User: The target is a DNA-binding PadR family transcriptional regulator from Halobacteroidaceae.

Target sequence: MSDYKGKLNRQFPAKISTTAFTSIYILHLVDKFGKMYGQKILDTIEEQMGTRWKPSRGMVYPLLREMEEEGYLKAWWDEPDKRSIRYYKITEEGAEHLEKMKIKYKSSFRDARKIVEITIDEIYDGNI

Starting minibinder: SAGEEAARMLRRAVRVVQLFLEDDNLSLADLQDMAEYIRRILGRYAGVASDDEEHRRQRIAYSAELRRLLQEVRRRIAAAKRRLAQ

In silico complex, binder last:
Amino acid sequence: MSDYKGKLNRQFPAKISTTAFTSIYILHLVDKFGKMYGQKILDTIEEQMGTRWKPSRGMVYPLLREMEEEGYLKAWWDEPDKRSIRYYKITEEGAEHLEKMKIKYKSSFRDARKIVEITIDEIYDGNI
Amino acid sequence: SAGEEAARMLRRAVRVVQLFLEDDNLSLADLQDMAEYIRRILGRYAGVASDDEEHRRQRIAYSAELRRLLQEVRRRIAAAKRRLAQ
């Protein structure tokens, strides 16, 4: 059956949305590496995840803008007159928000891992 | 410096816990994860030596506040466990 619910991929019983997952990951990377520009964030996620998962530019850049508007990121243009590369740096408020989100979603990550473990054992007898 | 970083990290943790506790919809798991976060921060930073009296004072004050917040979290954990047992 074709997915009439364009959200079927996001209904895996992990209880964390793609948006929440991606936001936490972006803030973590910017906090870890200091300043980063948008394409570098995308490249870093791809390097770490390989072909398993890569968020689109259409997801990442609106999230960066939203986090800037909320005060979690500070942003500036590399060359203001050209506006070719926009850098982001985490604020103290962003670091506080990141820690809060990590605590809030920790159980969701634990559940997701456990569900996958149970599924592998039941369906594949641990053979993957 | 190590003393400056410890004071900063303890202050941040106080703020994180305060913000987290403003949420009326905290689960037992959320509270347990918060308690572990507090213990980890205290373990890592509460005893860090400071060569600056201001950072030493801040480290002591924020550590005390975190310990107070930990007791509040523990009270909420106990209450949540009682609700689940009913």

Advisor: All structures and outcomes here are computed predictions, plausible but unverified by measurement.

User: Could you help me understand how Y37M affects the binder's recognition of the target?

Advisor: Predicted recognition suffers. The change replaces an aromatic ring in the binder's second helix with a flexible chain. Neither version can be placed reliably on the target, so contacts cannot explain the loss. The starting design remains the baseline.

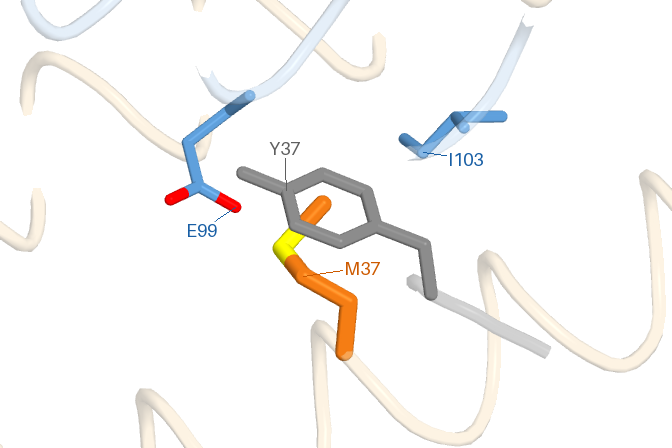
Y37M near target Glu99 and Ile103, with the old side chain gray, the new one orange and target residues blue. These views use one predicted model apiece and draw its polar contacts as dashes; the text goes by what most predictions agree on, which may be fewer bonds.

User: Determine whether binding rises after F20L.

Advisor: Yes, predicted binding rises sharply. The binder now has a well-defined position, with Leu20 of its first helix resting against target Lys100 and Ile103. Leucine probably fits this patch of hydrocarbon better than a rigid ring does. This mutant becomes the baseline.

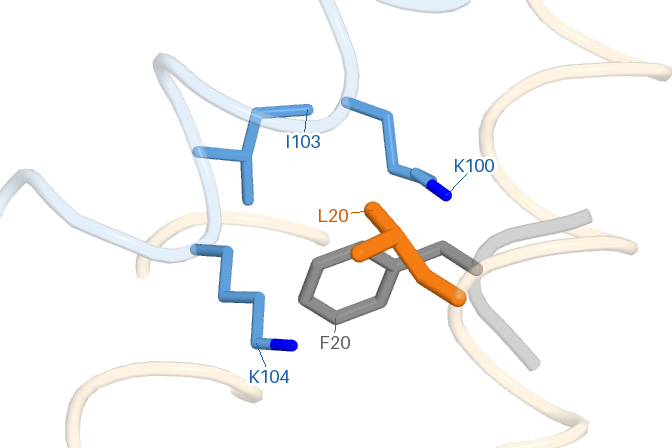
F20L beside target Lys100, Ile103 and Lys104.

User: Good or bad for binding: L20Y?

Advisor: Very bad, by prediction. With Leu20 no longer against target Lys100 and Ile103, the binder's placement becomes uncertain again. Tyrosine and phenylalanine both fare poorly, suggesting too little room for a ring. Leu20 stays.

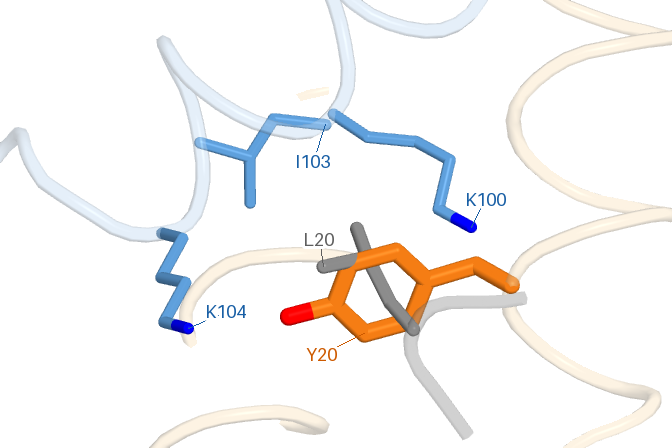
L20Y beside target Lys100, Ile103 and Lys104.

User: I wonder what R8L does to recognition.

Advisor: Modelled recognition looks essentially the same. Both side chains only graze target Glu92 from the first helix, so the charge here seems to contribute little. The baseline keeps Arg8.

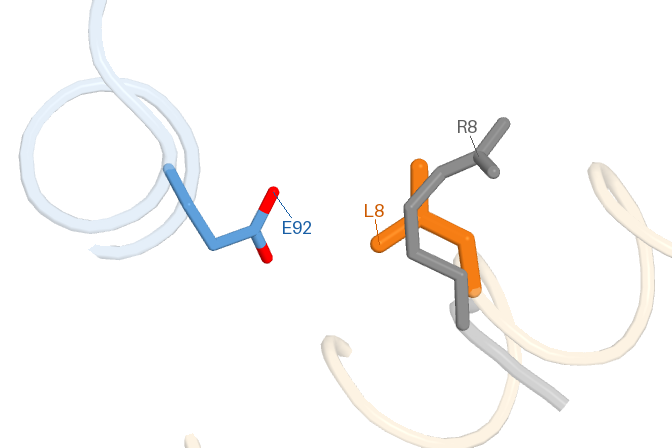
R8L near target Glu92.

User: Does binding rise after L19E?

Advisor: No, it is predicted to stay flat. Binder Leu19 only brushes target Lys100, whereas glutamate lies against it and forms a salt bridge. The cost of drawing those charges away from water may offset their attraction. Leu19 stays.

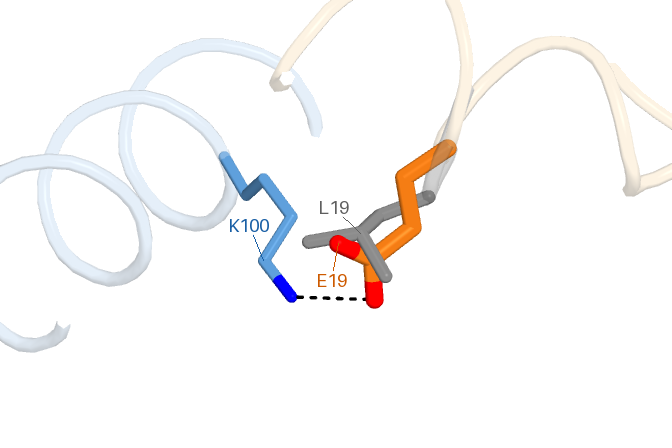
L19E near target Lys100.

User: Is R12K good or bad for binding?

Advisor: Very bad, in the model. Arg12, in the binder's first helix, forms a salt bridge with target Glu92 and lies along Ala95 and Glu96. Lysine keeps only the Glu96 contact, and a new one between binder Tyr37 and target Glu99 does not compensate. Arginine's reach and broad charged tip probably matter, and it stays.

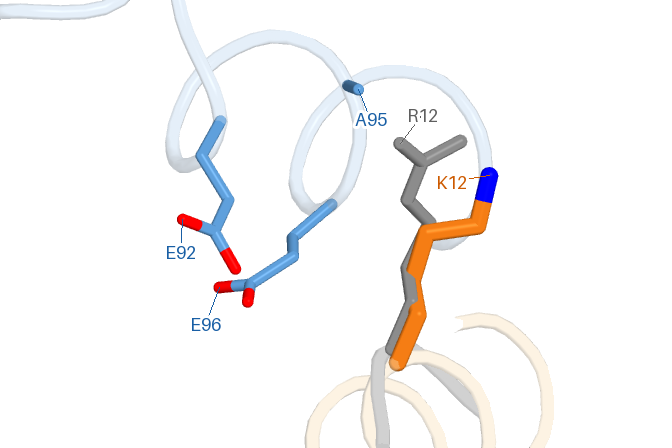
R12K beside target Glu92, Ala95 and Glu96.

User: How do R12M, L19W and L20D together affect recognition?

Advisor: Predicted recognition suffers greatly, and the binder has no dependable placement. The changes remove the charge paired with target Glu92, add bulk near Lys100 and put an acid beside hydrophobic Ile103. Any of these could contribute, and none is kept.

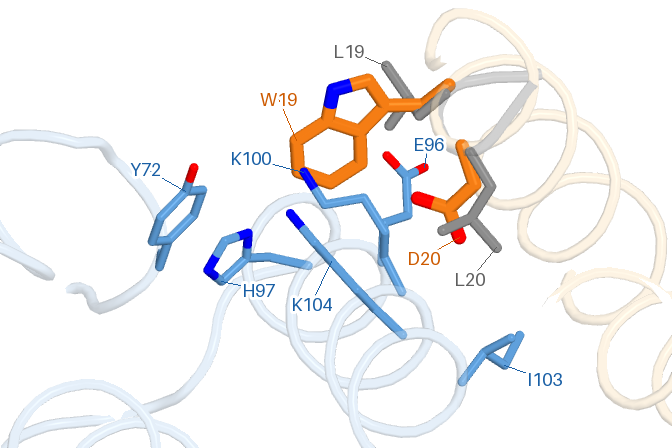
L19W and L20D, laid onto the baseline's pose, near target residues including Glu96, His97, Lys100 and Ile103.

User: Determine whether binding rises after L84R.

Advisor: No, computed binding stays flat. Neither side chain makes lasting contact with the target from this spot in the binder's third helix, which probably explains the indifference. Leu84 stays.

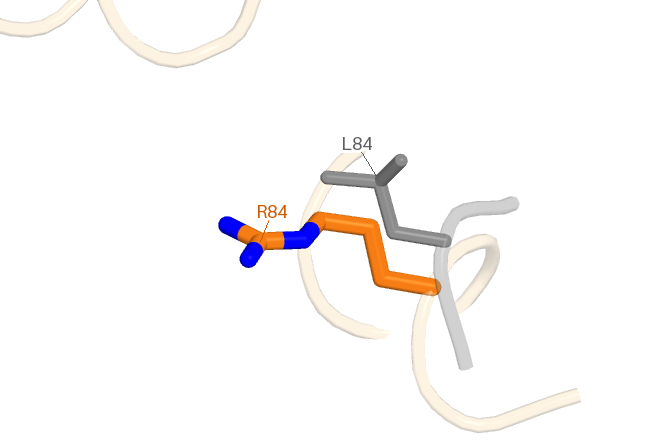
L84R, with no target residue close enough to draw.

User: Good or bad for binding: R12V?

Advisor: Very bad, according to the prediction. Arg12's contacts with target Glu92, Ala95 and Glu96 give way to an uncertain docking. Short, uncharged valine cannot make the salt bridge and presumably cannot span that surface. The baseline holds.

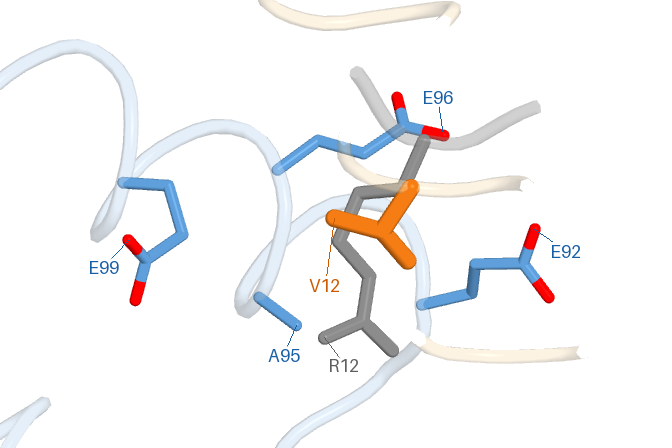
R12V near target Glu92, Ala95, Glu96 and Glu99.

User: Help me understand the effect of A29Y on recognition.

Advisor: Recognition is expected to suffer. Alanine and tyrosine alike only skim target Ser107 and Arg110 from the binder's second helix, so the contacts do not explain the decline. Ala29 stays.

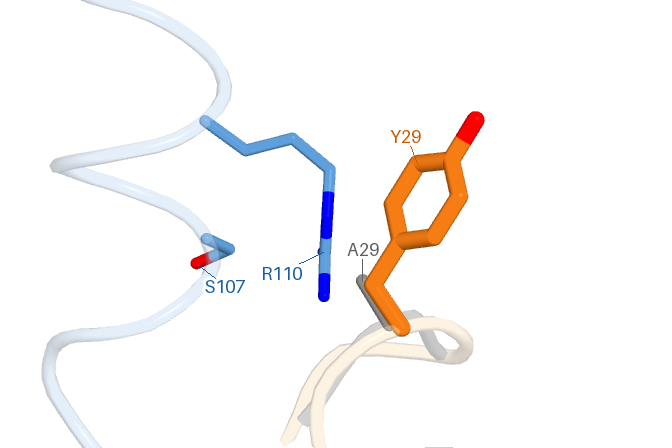
A29Y near target Ser107 and Arg110.

User: Does binding rise after L19G?

Advisor: Yes, predicted binding rises. Glycine, like leucine, hardly meets target Lys100, so no new contact accounts for the gain. Removing the side chain might let the first helix settle more comfortably against the target. Gly19 joins the baseline.

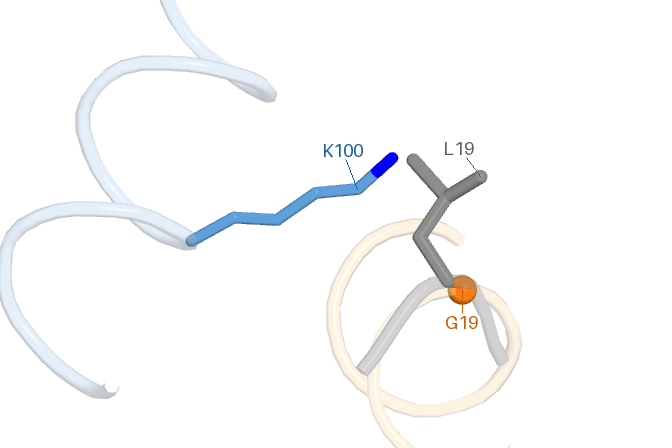
L19G near target Lys100.

User: Is Y37L good or bad for binding?

Advisor: Very bad, as modelled. Binder Tyr37 rests against target Ile103, while leucine only grazes Ile103 and Glu99. Binder Met34 gains contact with Ile103, but binder Asp33 loses its contact with target Lys106. Since methionine also fares worse at position 37, the broad ring probably covers this surface better than an aliphatic chain. Tyr37 stays.

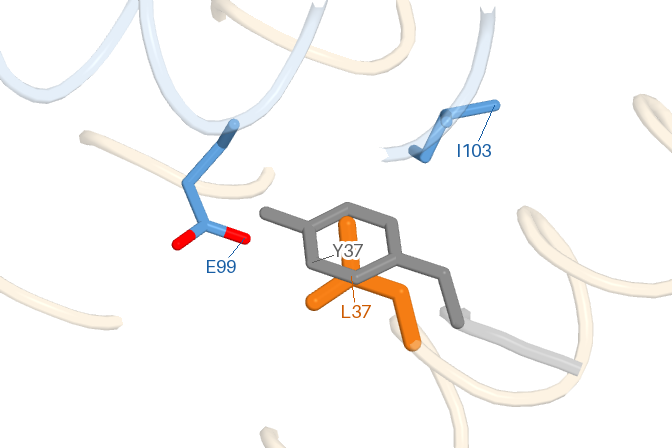
Y37L beside target Glu99 and Ile103.

User: I wonder how recognition responds to R12K, R15E and M34K together.

Advisor: Predicted recognition suffers badly, with no reliable arrangement of the pair. R15E turns the salt-bridge partner of target Glu96 into a like charge, and M34K puts a charge near target Ile103. R12K is already very damaging alone, so the other changes' share is unclear. The baseline holds.

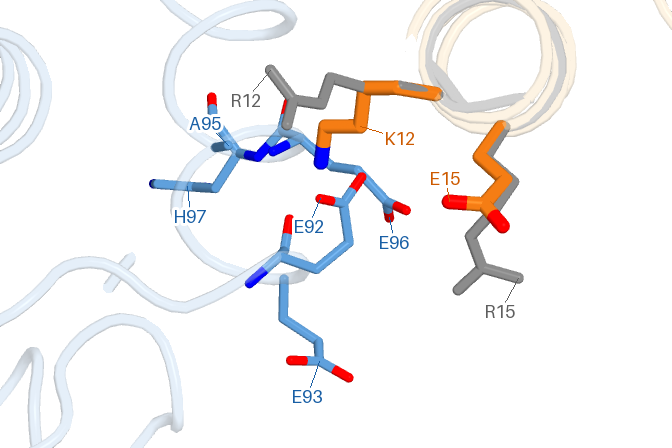
R12K and R15E, laid onto the baseline's pose, near target Glu92, Glu93, Ala95, Glu96 and His97.

User: Determine whether binding rises after V16D.

Advisor: No, predicted binding falls steeply. Val16, in the binder's first helix, nestles among target Glu96, Glu99 and Lys100, and with aspartate the docking becomes uncertain. Valine probably lies on their hydrocarbon stems, where an acid would be partly buried and repelled by the glutamates. Val16 stays.

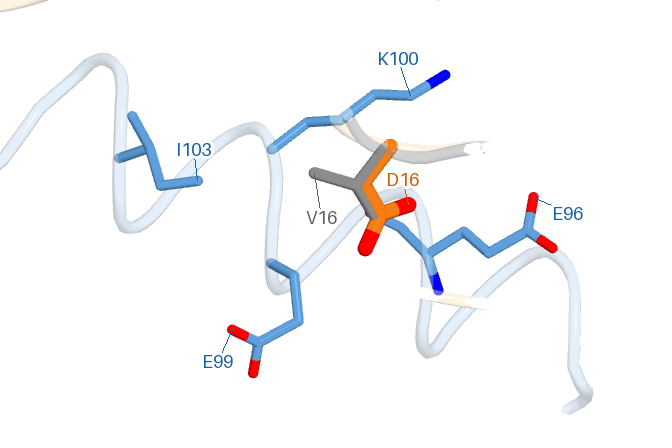
V16D, laid onto the baseline's pose, near target Glu96, Glu99, Lys100 and Ile103.

User: Good or bad for binding: R11F, R15M and A29E together?

Advisor: Bad, by prediction. Binder position 11 loses its faint touch on target Glu96, and Met15 still lies against Glu96 but lacks arginine's salt bridge. Binder Glu29 meets target Ser107 and pairs with Arg110, while binder Asp33 loses contact with target Lys106. The losses seem to outweigh the gains, though no single change can be blamed. None is kept.

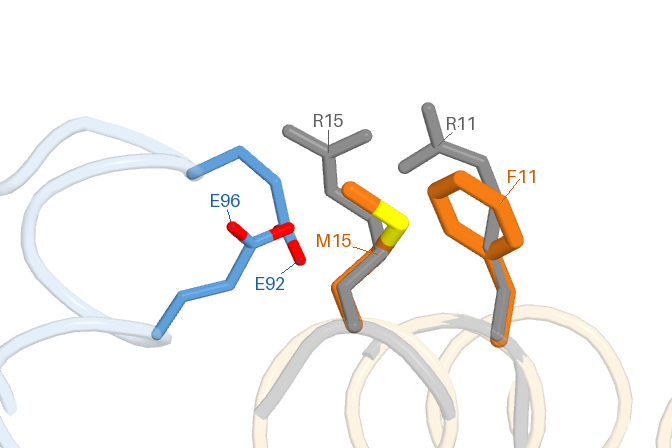
R15M and R11F near target Glu92 and Glu96.

User: What do V16Y, G19W and Y37K together do to recognition?

Advisor: Modelled recognition suffers greatly, leaving no trustworthy placement. Large rings may crowd the surface around target Glu96 and Lys100, while lysine replaces the ring that covers target Ile103. These effects cannot be separated, and the baseline holds.

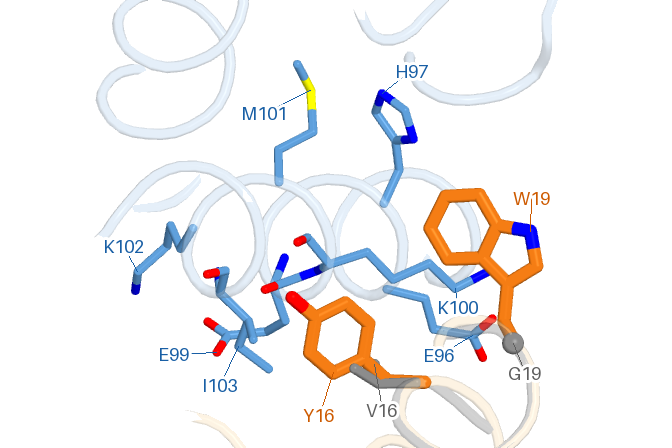
V16Y and G19W, laid onto the baseline's pose, near target residues including Glu96, Glu99, Lys100 and Ile103.

User: Does binding rise after R12K, now that the baseline has Gly19?

Advisor: No, predicted binding again falls sharply. Lys12 loses the salt bridge to target Glu92 and only brushes Glu96 and Glu99. Binder Arg11 pairs with Glu92 instead, and binder Tyr37 gains contact with Glu99, yet neither rescues it. Arg12's close fit apparently matters along with its charge, so it stays.

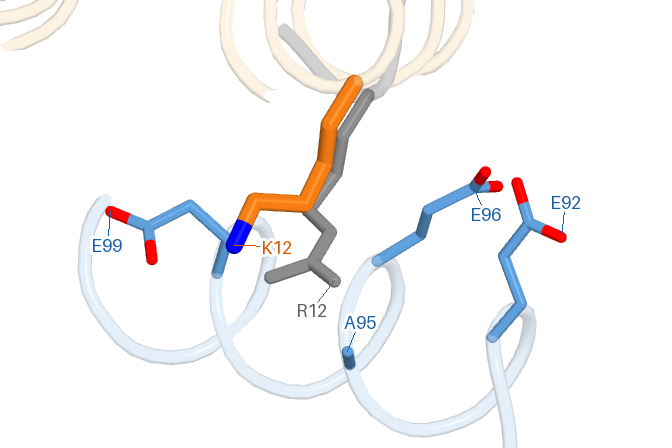
R12K near target Glu92, Ala95, Glu96 and Glu99.

User: Good or bad for binding: R15N, D30T and D33E together?

Advisor: Good, in the model. Binder Asn15 stays against target Glu96, with a hydrogen bond replacing the salt bridge. In the second helix, Thr30 gives up aspartate's salt bridge to target Lys5 and rests against Lys104. Binder Glu33 pairs with target Lys106 instead of Arg110 and also reaches Ile103, plausibly through its extra length. No change can be credited alone, and all three enter the baseline.

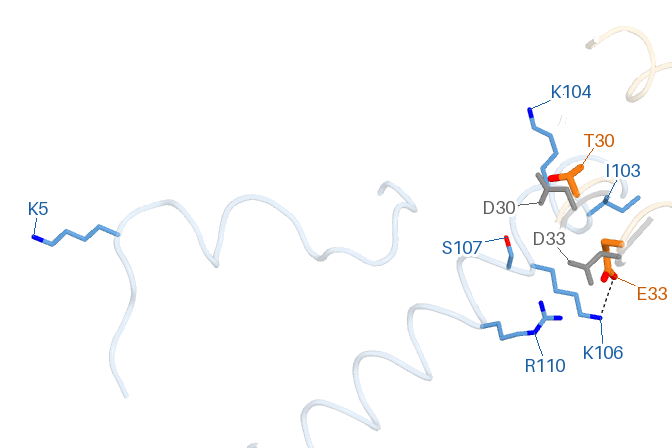
D33E and D30T near target Lys5, Ile103, Lys104, Lys106, Ser107 and Arg110.

User: Could you explain the effect of A29N on recognition?

Advisor: Predicted recognition looks essentially the same. Asparagine sits against target Ser107, which alanine only skims, but this seemingly peripheral contact brings no clear benefit. Ala29 stays.

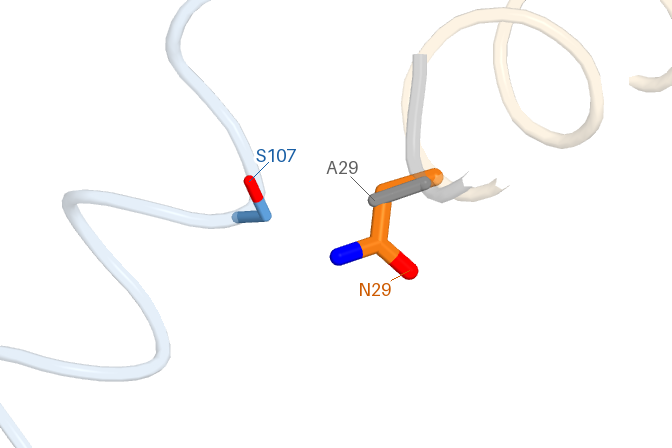
A29N near target Ser107.

User: Which design is best overall, and what does this target want from a binder?

Advisor: The best carries R15N, L19G, F20L, D30T and D33E. It is predicted to bind far better than the start, with a confidently modelled interface.

Its sequence: SAGEEAARMLRRAVNVVQGLLEDDNLSLATLQEMAEYIRRILGRYAGVASDDEEHRRQRIAYSAELRRLLQEVRRRIAAAKRRLAQ

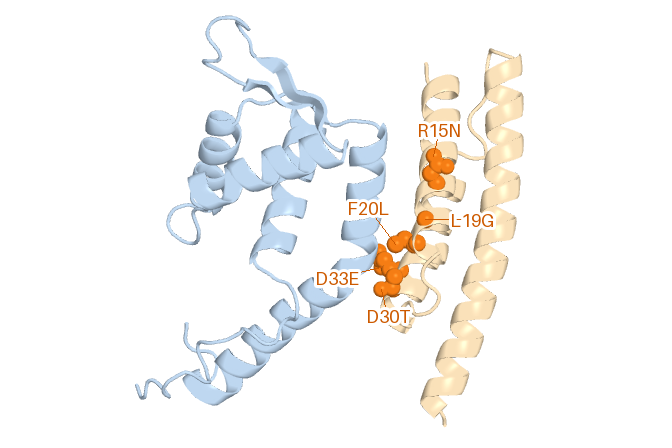
The whole final complex, with the target pale blue, the binder pale orange and side chains that differ from the start as orange spheres.

The predictions favor two binder helices covering the target's helical surface from Glu92 to Lys106. On the first, they favor Arg12 reaching target Glu92, compact nonpolar Val16 among target Glu96, Glu99 and Lys100, and aliphatic Leu20 against target Lys100, Ile103 and Lys104. Glycine does best of the residues tried at binder position 19.

On the second helix, they favor aromatic Tyr37 over target Glu99 and Ile103. Thr30 against target Lys104 and acidic Glu33 paired with target Lys106 are supported as a set, together with the first helix's Asn15 hydrogen-bonded to target Glu96.

In the binder, the predictions argue against lysine or valine at 12, an acid at 16, aromatic rings at 20, tyrosine at 29 and aliphatic replacements at 37. An added salt bridge or peripheral contact does not by itself ensure better predicted binding.